Mutational analysis of a nanobody designed against a STAS domain

The binder, a nanobody, covered a largely hydrophobic surface of a STAS domain-containing protein from Micrococcales, formed by two helical segments and their adjoining loops. All structures and binding effects described here were computed, and none was measured.

Target sequence: MTSTGFNVEHHGTIEVHVDDDRSRVVLHGEIDGARRDEASAALAAVVTAALPVDIETADVTFIDSSGVAFLVQIHAIGADEGFAVRLVEPSEVVVDVLTMIGLDDRFELAAPGRGAAELTTLVG

Starting nanobody sequence: EVQLVESGGGLVQAGGSLRLSCVASGITLEDGLNAWYRQPPGNERDWVATILDDNLHYADSVKGRFTVSRDNAKNTLYLQMNSLEPEDTATYYCWDLQERIWGQGTLVTVSS

The two are predicted to dock like this:
């Protein structure tokens, strides 16, 4: 439990990085209702870019109903708008929750740093 | 103490309807994520439906026949089951993400 820098009451982030060929939505730490503004901004950015989306959840340590809602929303938007949405190396925490709610097969899985041709496809 | 208690199971003829209830105590279901599961005799527990705020998700085998809902004032999760088939025979469980707990289950038997 050592932090580098200052103590923050909420230990999570949602960031969006739009590259030439995809949008990266990077989740760190605790993904809960305190991330609402970040989640909304990320959804807007993803829709605007209209590129395939990689959701990076390897560093997610906690996720509640708000966090799951965010993942479901991105997936639904991708389906409606016609861009792929993938989970990149999801943490055990994320996998466990999605499995428990019957949504683990709705997302494409991706290995870090690999092209789409090497992906395991989830039917959703 | 945190508990989920299912009720409303019983014997029903094929084509009939049944409404299951899951009453929560020690936690508040409002704005939470809850799911229904079922375990047919001698089989694994299968996901049935999920409610997450305005988002409702259903297993393909129950779409159009089952509806999940929540009454926040009563802190109760519901599963309305219509057009029941013998294959729906199972013990039905509710589940809560916040505490990661199951109820004790309620048995539904659908006769042909």
């Amino acid at each position: 439990m050592t932090s580098t820098g200052f103590n923050v009451e909420h230990h999570g982030t949602i960031e969006v990085h739009v590259d030439d060929d995809r949008s990266r939505v990077v989740l760190h730490g605790e993904i809960d209702g305190a991330r609402r503004d970040e989640a909304s901004a990320a959804l807007a950015a993803v829709v605007t870019a209209a590129l395939p989306v990689d959701i990076e959840t390897a560093d997610v340590t906690f996720i509640d109903s708000s966090g799951v809602a965010f993942l479901v929303q991105i997936h639904a938007i991708g389906a409606d708008e016609g861009f792929a949405v993938r989970l990149v190396e999801p943490s055990e925490v994320v996998v466990d929750v999605l499995t428990m709610i019957g949504l683990d097969d709705r997302f494409e899985l991706a290995a870090p740093g690999r092209g789409a041709a090497e992906l395991t496809t989830l039917v959703g | 103490e945190v508990q989920l208690v299912e009720s409303g199971g019983g014997l029903v003829q094929a084509g009939g309807s049944l409404r299951l209830s899951c009453v929560a105590s020690g936690i508040t279901l409002e704005d939470g994520l809850n799911a229904w599961y079922r375990q047919p005799p001698g089989n694994e527990r299968d996901w049935v439906a999920t409610i997450l705020d305005d988002n409702l998700h259903y297993a393909d085998s129950v779409k159009g026949r089952f509806t999940v809902s929540r009454d926040n004032a009563k802190n109760t999760l519901y599963l309305q089951m219509n057009s029941l088939e013998p294959e729906d025979t199972a013990t039905y469980y509710c589940w809560d993400l916040q505490e990661r707990i199951w109820g004790q289950g309620t048995l539904v038997t659908v006769s042909s």

Residues are numbered sequentially along each chain, not by an antibody convention. One part of the target surface ran from Phe62 to Val72 and included the polar Asp64 and Ser65; the other centred on Val97, Met100, Ile101 and Leu103. All three CDRs contributed contacts, as did the framework. Each variant was compared with the template, the best design at that point.

(1) Leu97Phe enlarged a CDR3 residue that lay against the target's Asp64, Ser65 and Val97. Predicted binding by this variant trailed that of the template. No reliable pose emerged, so the suggestion that the ring was too bulky remained an inference.

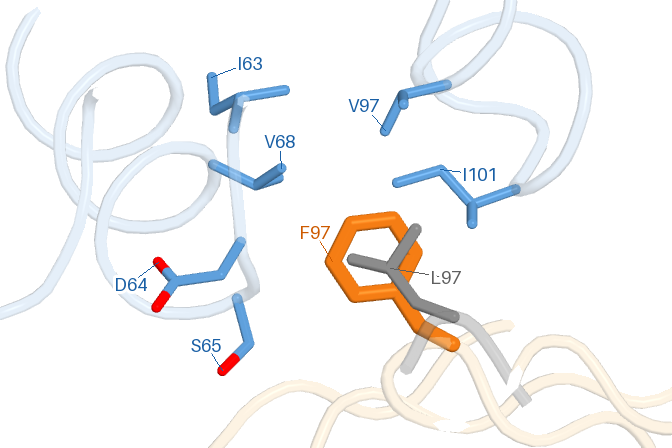
Leu97Phe near the target's Asp64, Ser65 and Val97, with the old side chain in gray, the new one in orange and target residues in blue. Only one of the repeated predictions is pictured each time, with dashes for its possible hydrogen bonds; the description keeps to bonds found in a majority of the models.

(2) His57Phe replaced a CDR2 residue that rested on the target's Leu103. The computational verdict was improved binding. The phenylalanine kept that contact and also reached the target's Val72, and a nonpolar ring probably suited these aliphatic side chains better than a polar imidazole. This variant became the template.

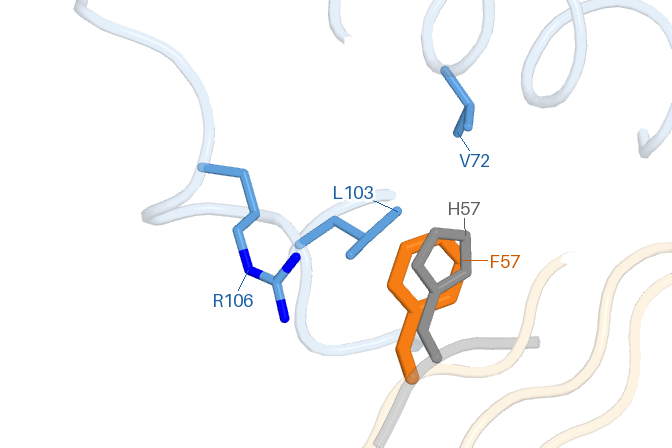
His57Phe with the target's Val72, Leu103 and Arg106.

(3) Trp95Tyr altered the CDR3 residue that covered the target's Met100 and Ile101. Given this mutation, the binder was expected to bind the target less well. Tyrosine retained only Met100, and the binder's Phe57 lost the target's Val72. The binder's Gln98 gained contacts with the target's Asp64 and Ser65, and its Arg100 with Phe62, but these apparently did not compensate for the smaller ring's loss of Ile101.

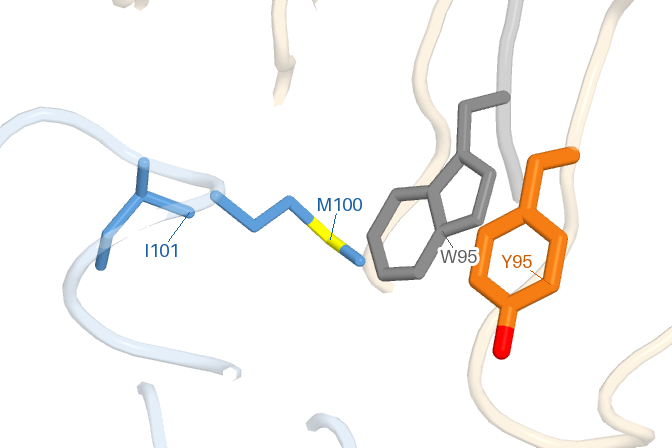
Trp95Tyr with the target's Met100 and Ile101.

(4) Leu97Phe was tested again, now in the Phe57 template, where the leucine contacted the target's Asp64 and Val97. It was predicted to be strongly detrimental to binding. The ring additionally touched the target's Ile63, Ser65 and Val68, but the backbone of the binder's Asp31 lost its hydrogen bond to Ser65, and the binder's Trp102 lost the target's Met100. The larger side chain may have gained its contacts by displacing its neighbours.

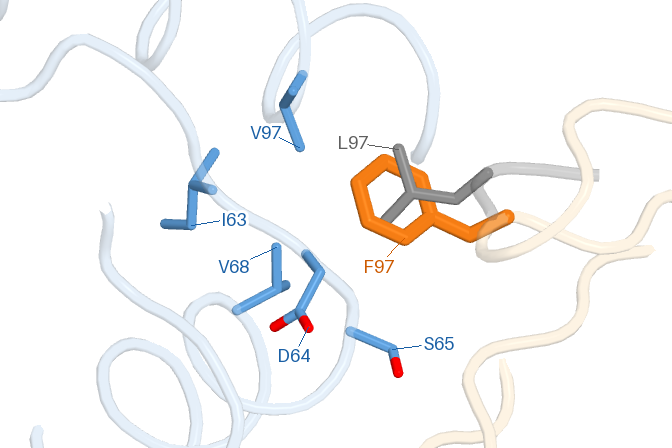
Leu97Phe with the target's Ile63, Asp64, Ser65, Val68 and Val97.

(5) Arg100Tyr changed a CDR3 residue that only grazed the target's Phe62, Ile63 and Val97. Modelled binding came out about equal to that of the template, and arginine was kept. The tyrosine merely brushed Val97, suggesting that neither side chain contributed much at this peripheral position.

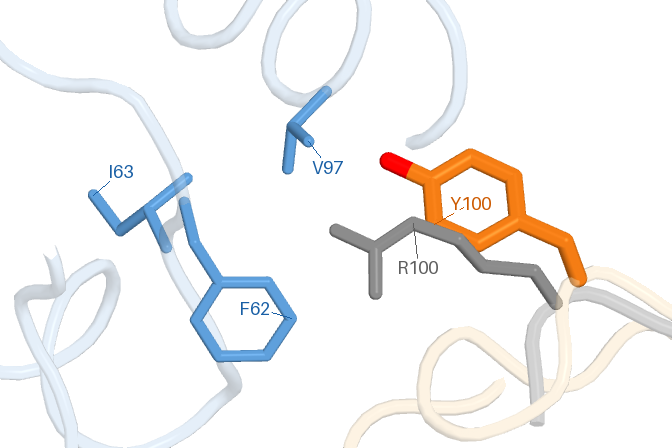
Arg100Tyr with the target's Phe62, Ile63 and Val97.

(6) Leu97Asn put a polar amide in place of the leucine lying against the target's Asp64 and Val97. Predicted binding fell far behind that of the template. Asparagine made only glancing contact with either residue; although similar to leucine in shape, it was probably a poor partner for the nonpolar valine.

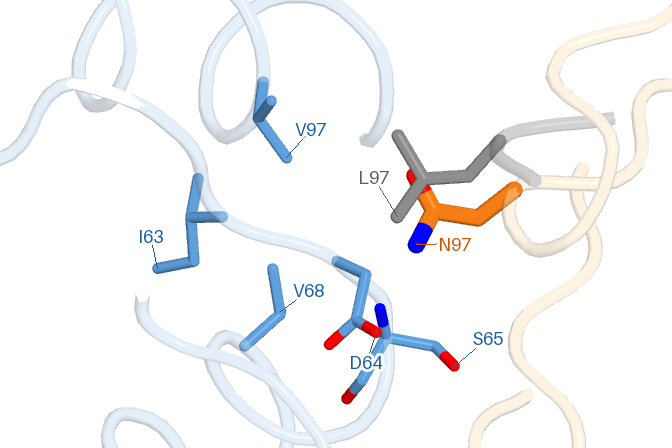
Leu97Asn with the target's Ile63, Asp64, Ser65, Val68 and Val97.

(7) Leu33Phe enlarged a CDR1 residue seated among the target's Ser65, Val68 and Ile101. The prediction was greatly reduced binding. The complex could not be modelled with confidence, leaving no contacts to interpret, though a rigid ring may not have fitted where the two target segments met.

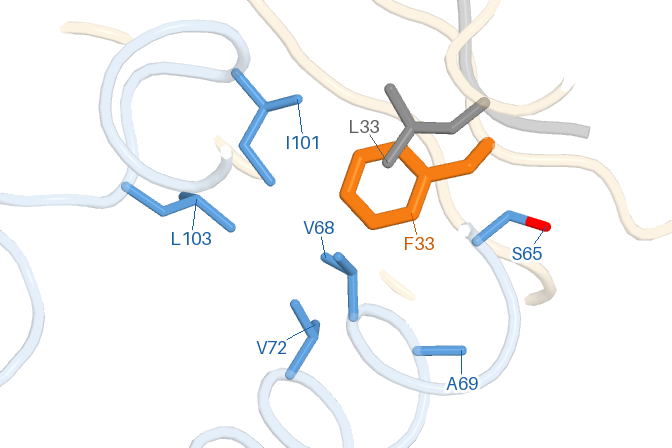
Leu33Phe with target residues including Ser65, Val68 and Ile101.

(8) Leu52Val shortened a CDR2 residue that spanned the target's Ser65, Val68 and Ala69. With this mutation, the binder was expected to bind more weakly. Valine touched only Ala69 and presumably lacked the reach to cover the rest of this helical face.

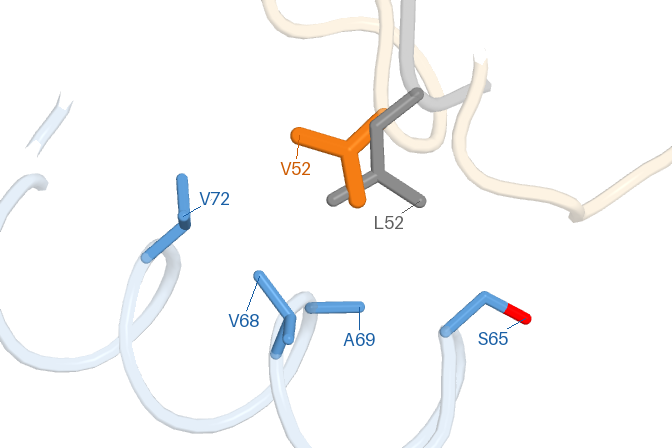
Leu52Val with the target's Ser65, Val68, Ala69 and Val72.

(9) Leu33Met substituted an unbranched, flexible chain for the leucine contacting the target's Ser65, Val68 and Ile101. Relative to the template, it was computed to be highly unfavourable for binding. Methionine kept Val68 and Ile101 but lost Ser65, while the binder's Trp102 came away from the target's Met100. Hydrophobicity alone therefore seemed insufficient without the shape of leucine.

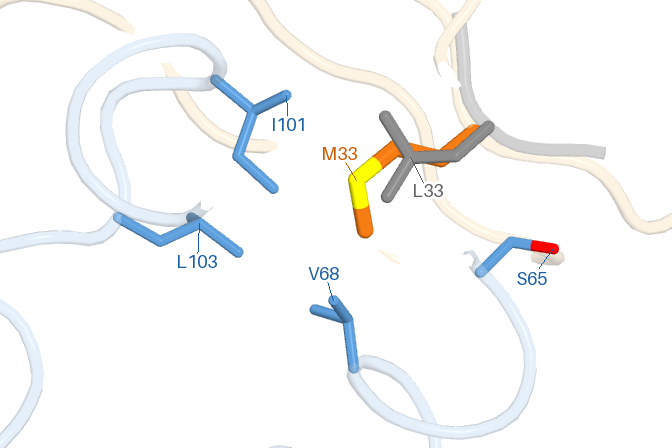
Leu33Met with the target's Ser65, Val68, Ile101 and Leu103.

(10) Leu52Ile moved the branch point of the side chain that rested on the target's Ser65, Val68 and Ala69. Modelled binding came out much weaker than for the template. Isoleucine touched the same three residues, so the contacts did not explain the result. Branching next to the backbone, a feature shared with valine, may have been hard to accommodate.

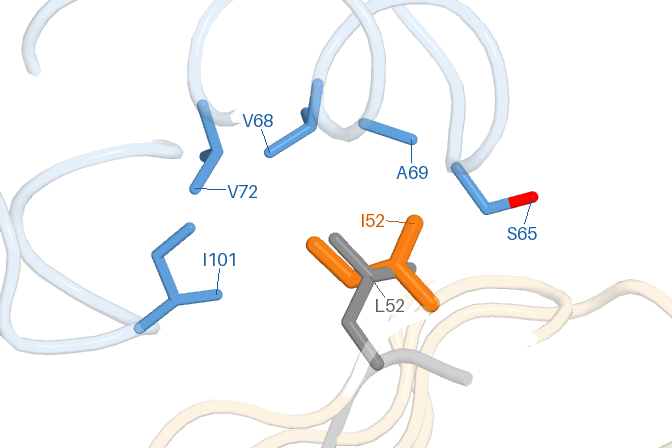
Leu52Ile with target residues including Ser65, Val68 and Ala69.

(11) Gly32Tyr added a large side chain at a CDR1 position that had scarcely reached the target's Ser65. Predicted binding by this variant fell short of that of the template. The tyrosine settled against Ser65, whose hydrogen bond to the binder backbone moved from Asp31 to Leu33. Losing the conformational freedom of glycine may have cost more than the new contact supplied.

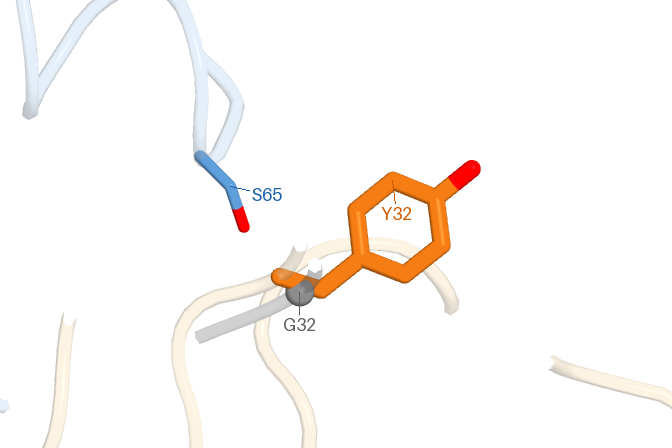
Gly32Tyr with the target's Ser65.

(12) Leu97Ser placed a small hydroxyl-bearing side chain where leucine had met the target's Asp64 and Val97. The computed verdict was sharply reduced binding, and no dependable pose was obtained. Together with the phenylalanine and asparagine variants, this suggested a need for a nonpolar side chain of intermediate size.

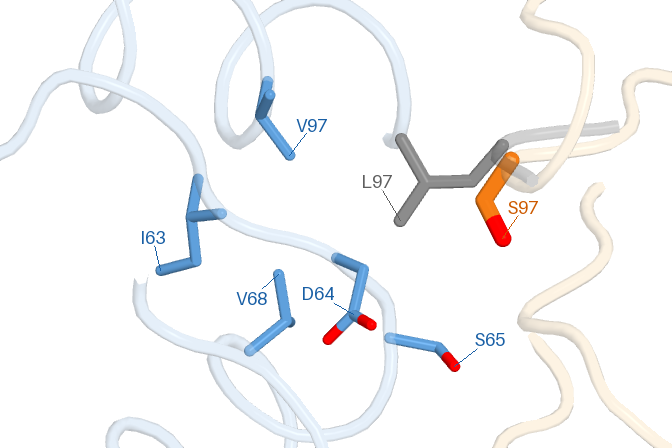
Leu97Ser with the target's Ile63, Asp64, Ser65, Val68 and Val97.

(13) Leu52Met lengthened the residue covering the target's Ser65, Val68 and Ala69. A binder carrying it was predicted to bind worse than the template. Methionine kept Val68 and Ala69 but exchanged Ser65 for Val72, further along the helix. As with valine and isoleucine, a hydrophobic replacement apparently failed to reproduce the fit of leucine.

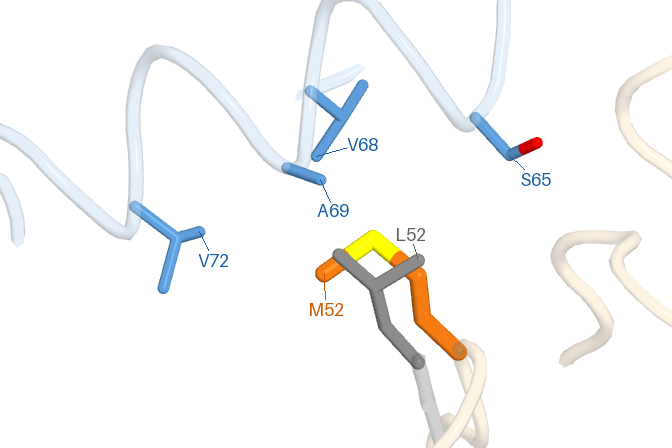
Leu52Met with the target's Ser65, Val68, Ala69 and Val72.

(14) Leu33Trp introduced the largest aromatic side chain at the position touching the target's Ser65, Val68 and Ile101. It was expected to be severely detrimental to binding. As with phenylalanine, no trustworthy pose was found, consistent with a site closely matched to leucine.

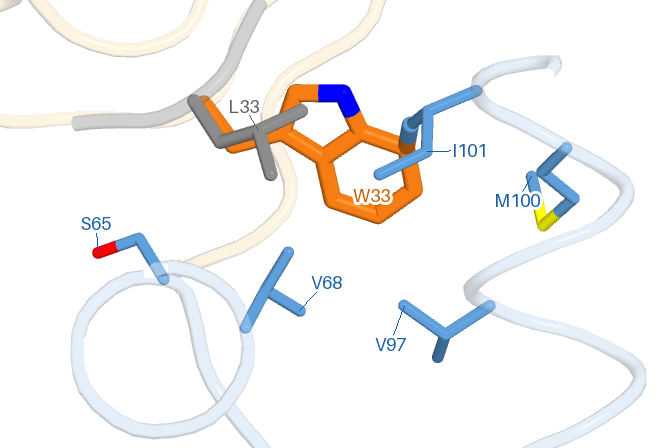
Leu33Trp with the target's Ser65, Val68, Val97, Met100 and Ile101.

(15) Trp95Phe exchanged the indole lying across the target's Met100 and Ile101 for a single nonpolar ring. Computed binding came out weaker than for the template. Phenylalanine reached only Met100, and the binder's Trp102 lost its own contact with that residue. Because tyrosine had also lost Ile101, the breadth of the indole was probably needed to cover both.

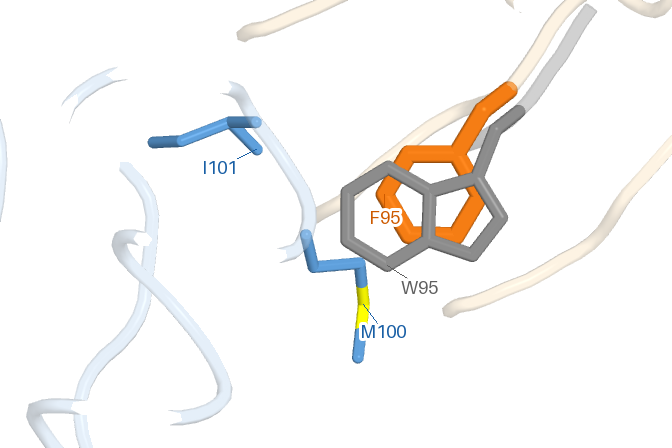
Trp95Phe with the target's Met100 and Ile101.

(16) Gln98Asp placed a short acidic side chain at a CDR3 position that had made no persistent contact with the target. Predicted binding surpassed that of the template. The aspartate hydrogen-bonded to both the backbone and the side chain of the target's Ser65, whose bond to the binder backbone shifted from Asp31 to Leu33. The binder's Leu52 lost Ser65, and its Phe57 lost the target's Val72. The new hydrogen bonds seemingly outweighed these losses and the nearby like charge of the target's Asp64, and the mutation was retained.

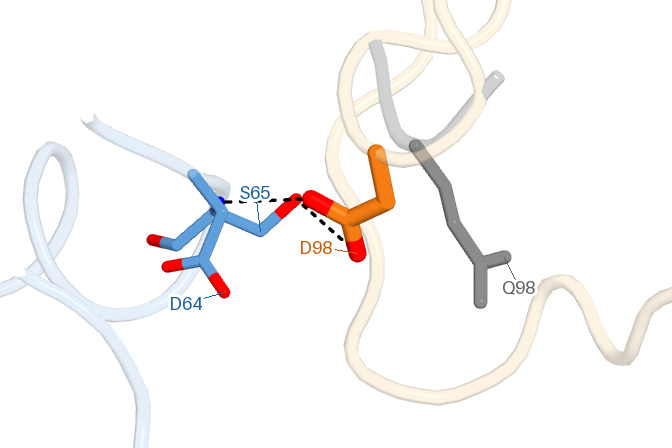
Gln98Asp with the target's Asp64 and Ser65.

The best design overall was His57Phe/Gln98Asp. It was predicted to bind far better than the starting nanobody, and its interface was modelled with confidence.

Final nanobody sequence: EVQLVESGGGLVQAGGSLRLSCVASGITLEDGLNAWYRQPPGNERDWVATILDDNLFYADSVKGRFTVSRDNAKNTLYLQMNSLEPEDTATYYCWDLDERIWGQGTLVTVSS

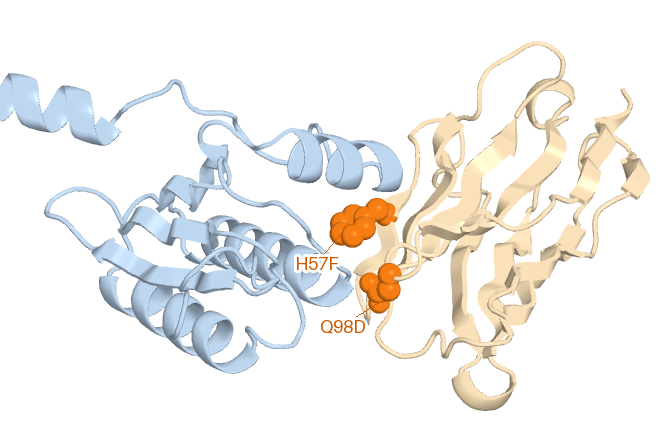
The final complex, with the target in pale blue, the binder in pale orange and the side chains introduced by His57Phe/Gln98Asp as orange spheres.

Taken together, the predictions favoured a closely fitted hydrophobic core. On the binder, this meant leucine at position 33 against the target's Ser65, Val68 and Ile101, at 52 against Val68 and Ala69, and at 97 against Asp64 and Val97, with tryptophan at 95 across Met100 and Ile101. The binder's Tyr37, Trp47 and Thr50 hydrogen-bonded to the target backbone at Met100 or Ile101, and its Trp102 lay against Met100, although none of these four was varied.

Around this core, the predictions favoured a nonpolar ring at binder position 57, finally resting on the target's Leu103 and Arg106, and a short hydrogen-bond acceptor, aspartate, at 98 to engage the target's Ser65. Binder position 100 accepted arginine or tyrosine about equally. The changes to avoid, according to the predictions, were aromatic rings at binder positions 32, 33 and 97, polar residues at 97, single rings at 95, and even conservative replacements of Leu33 and Leu52.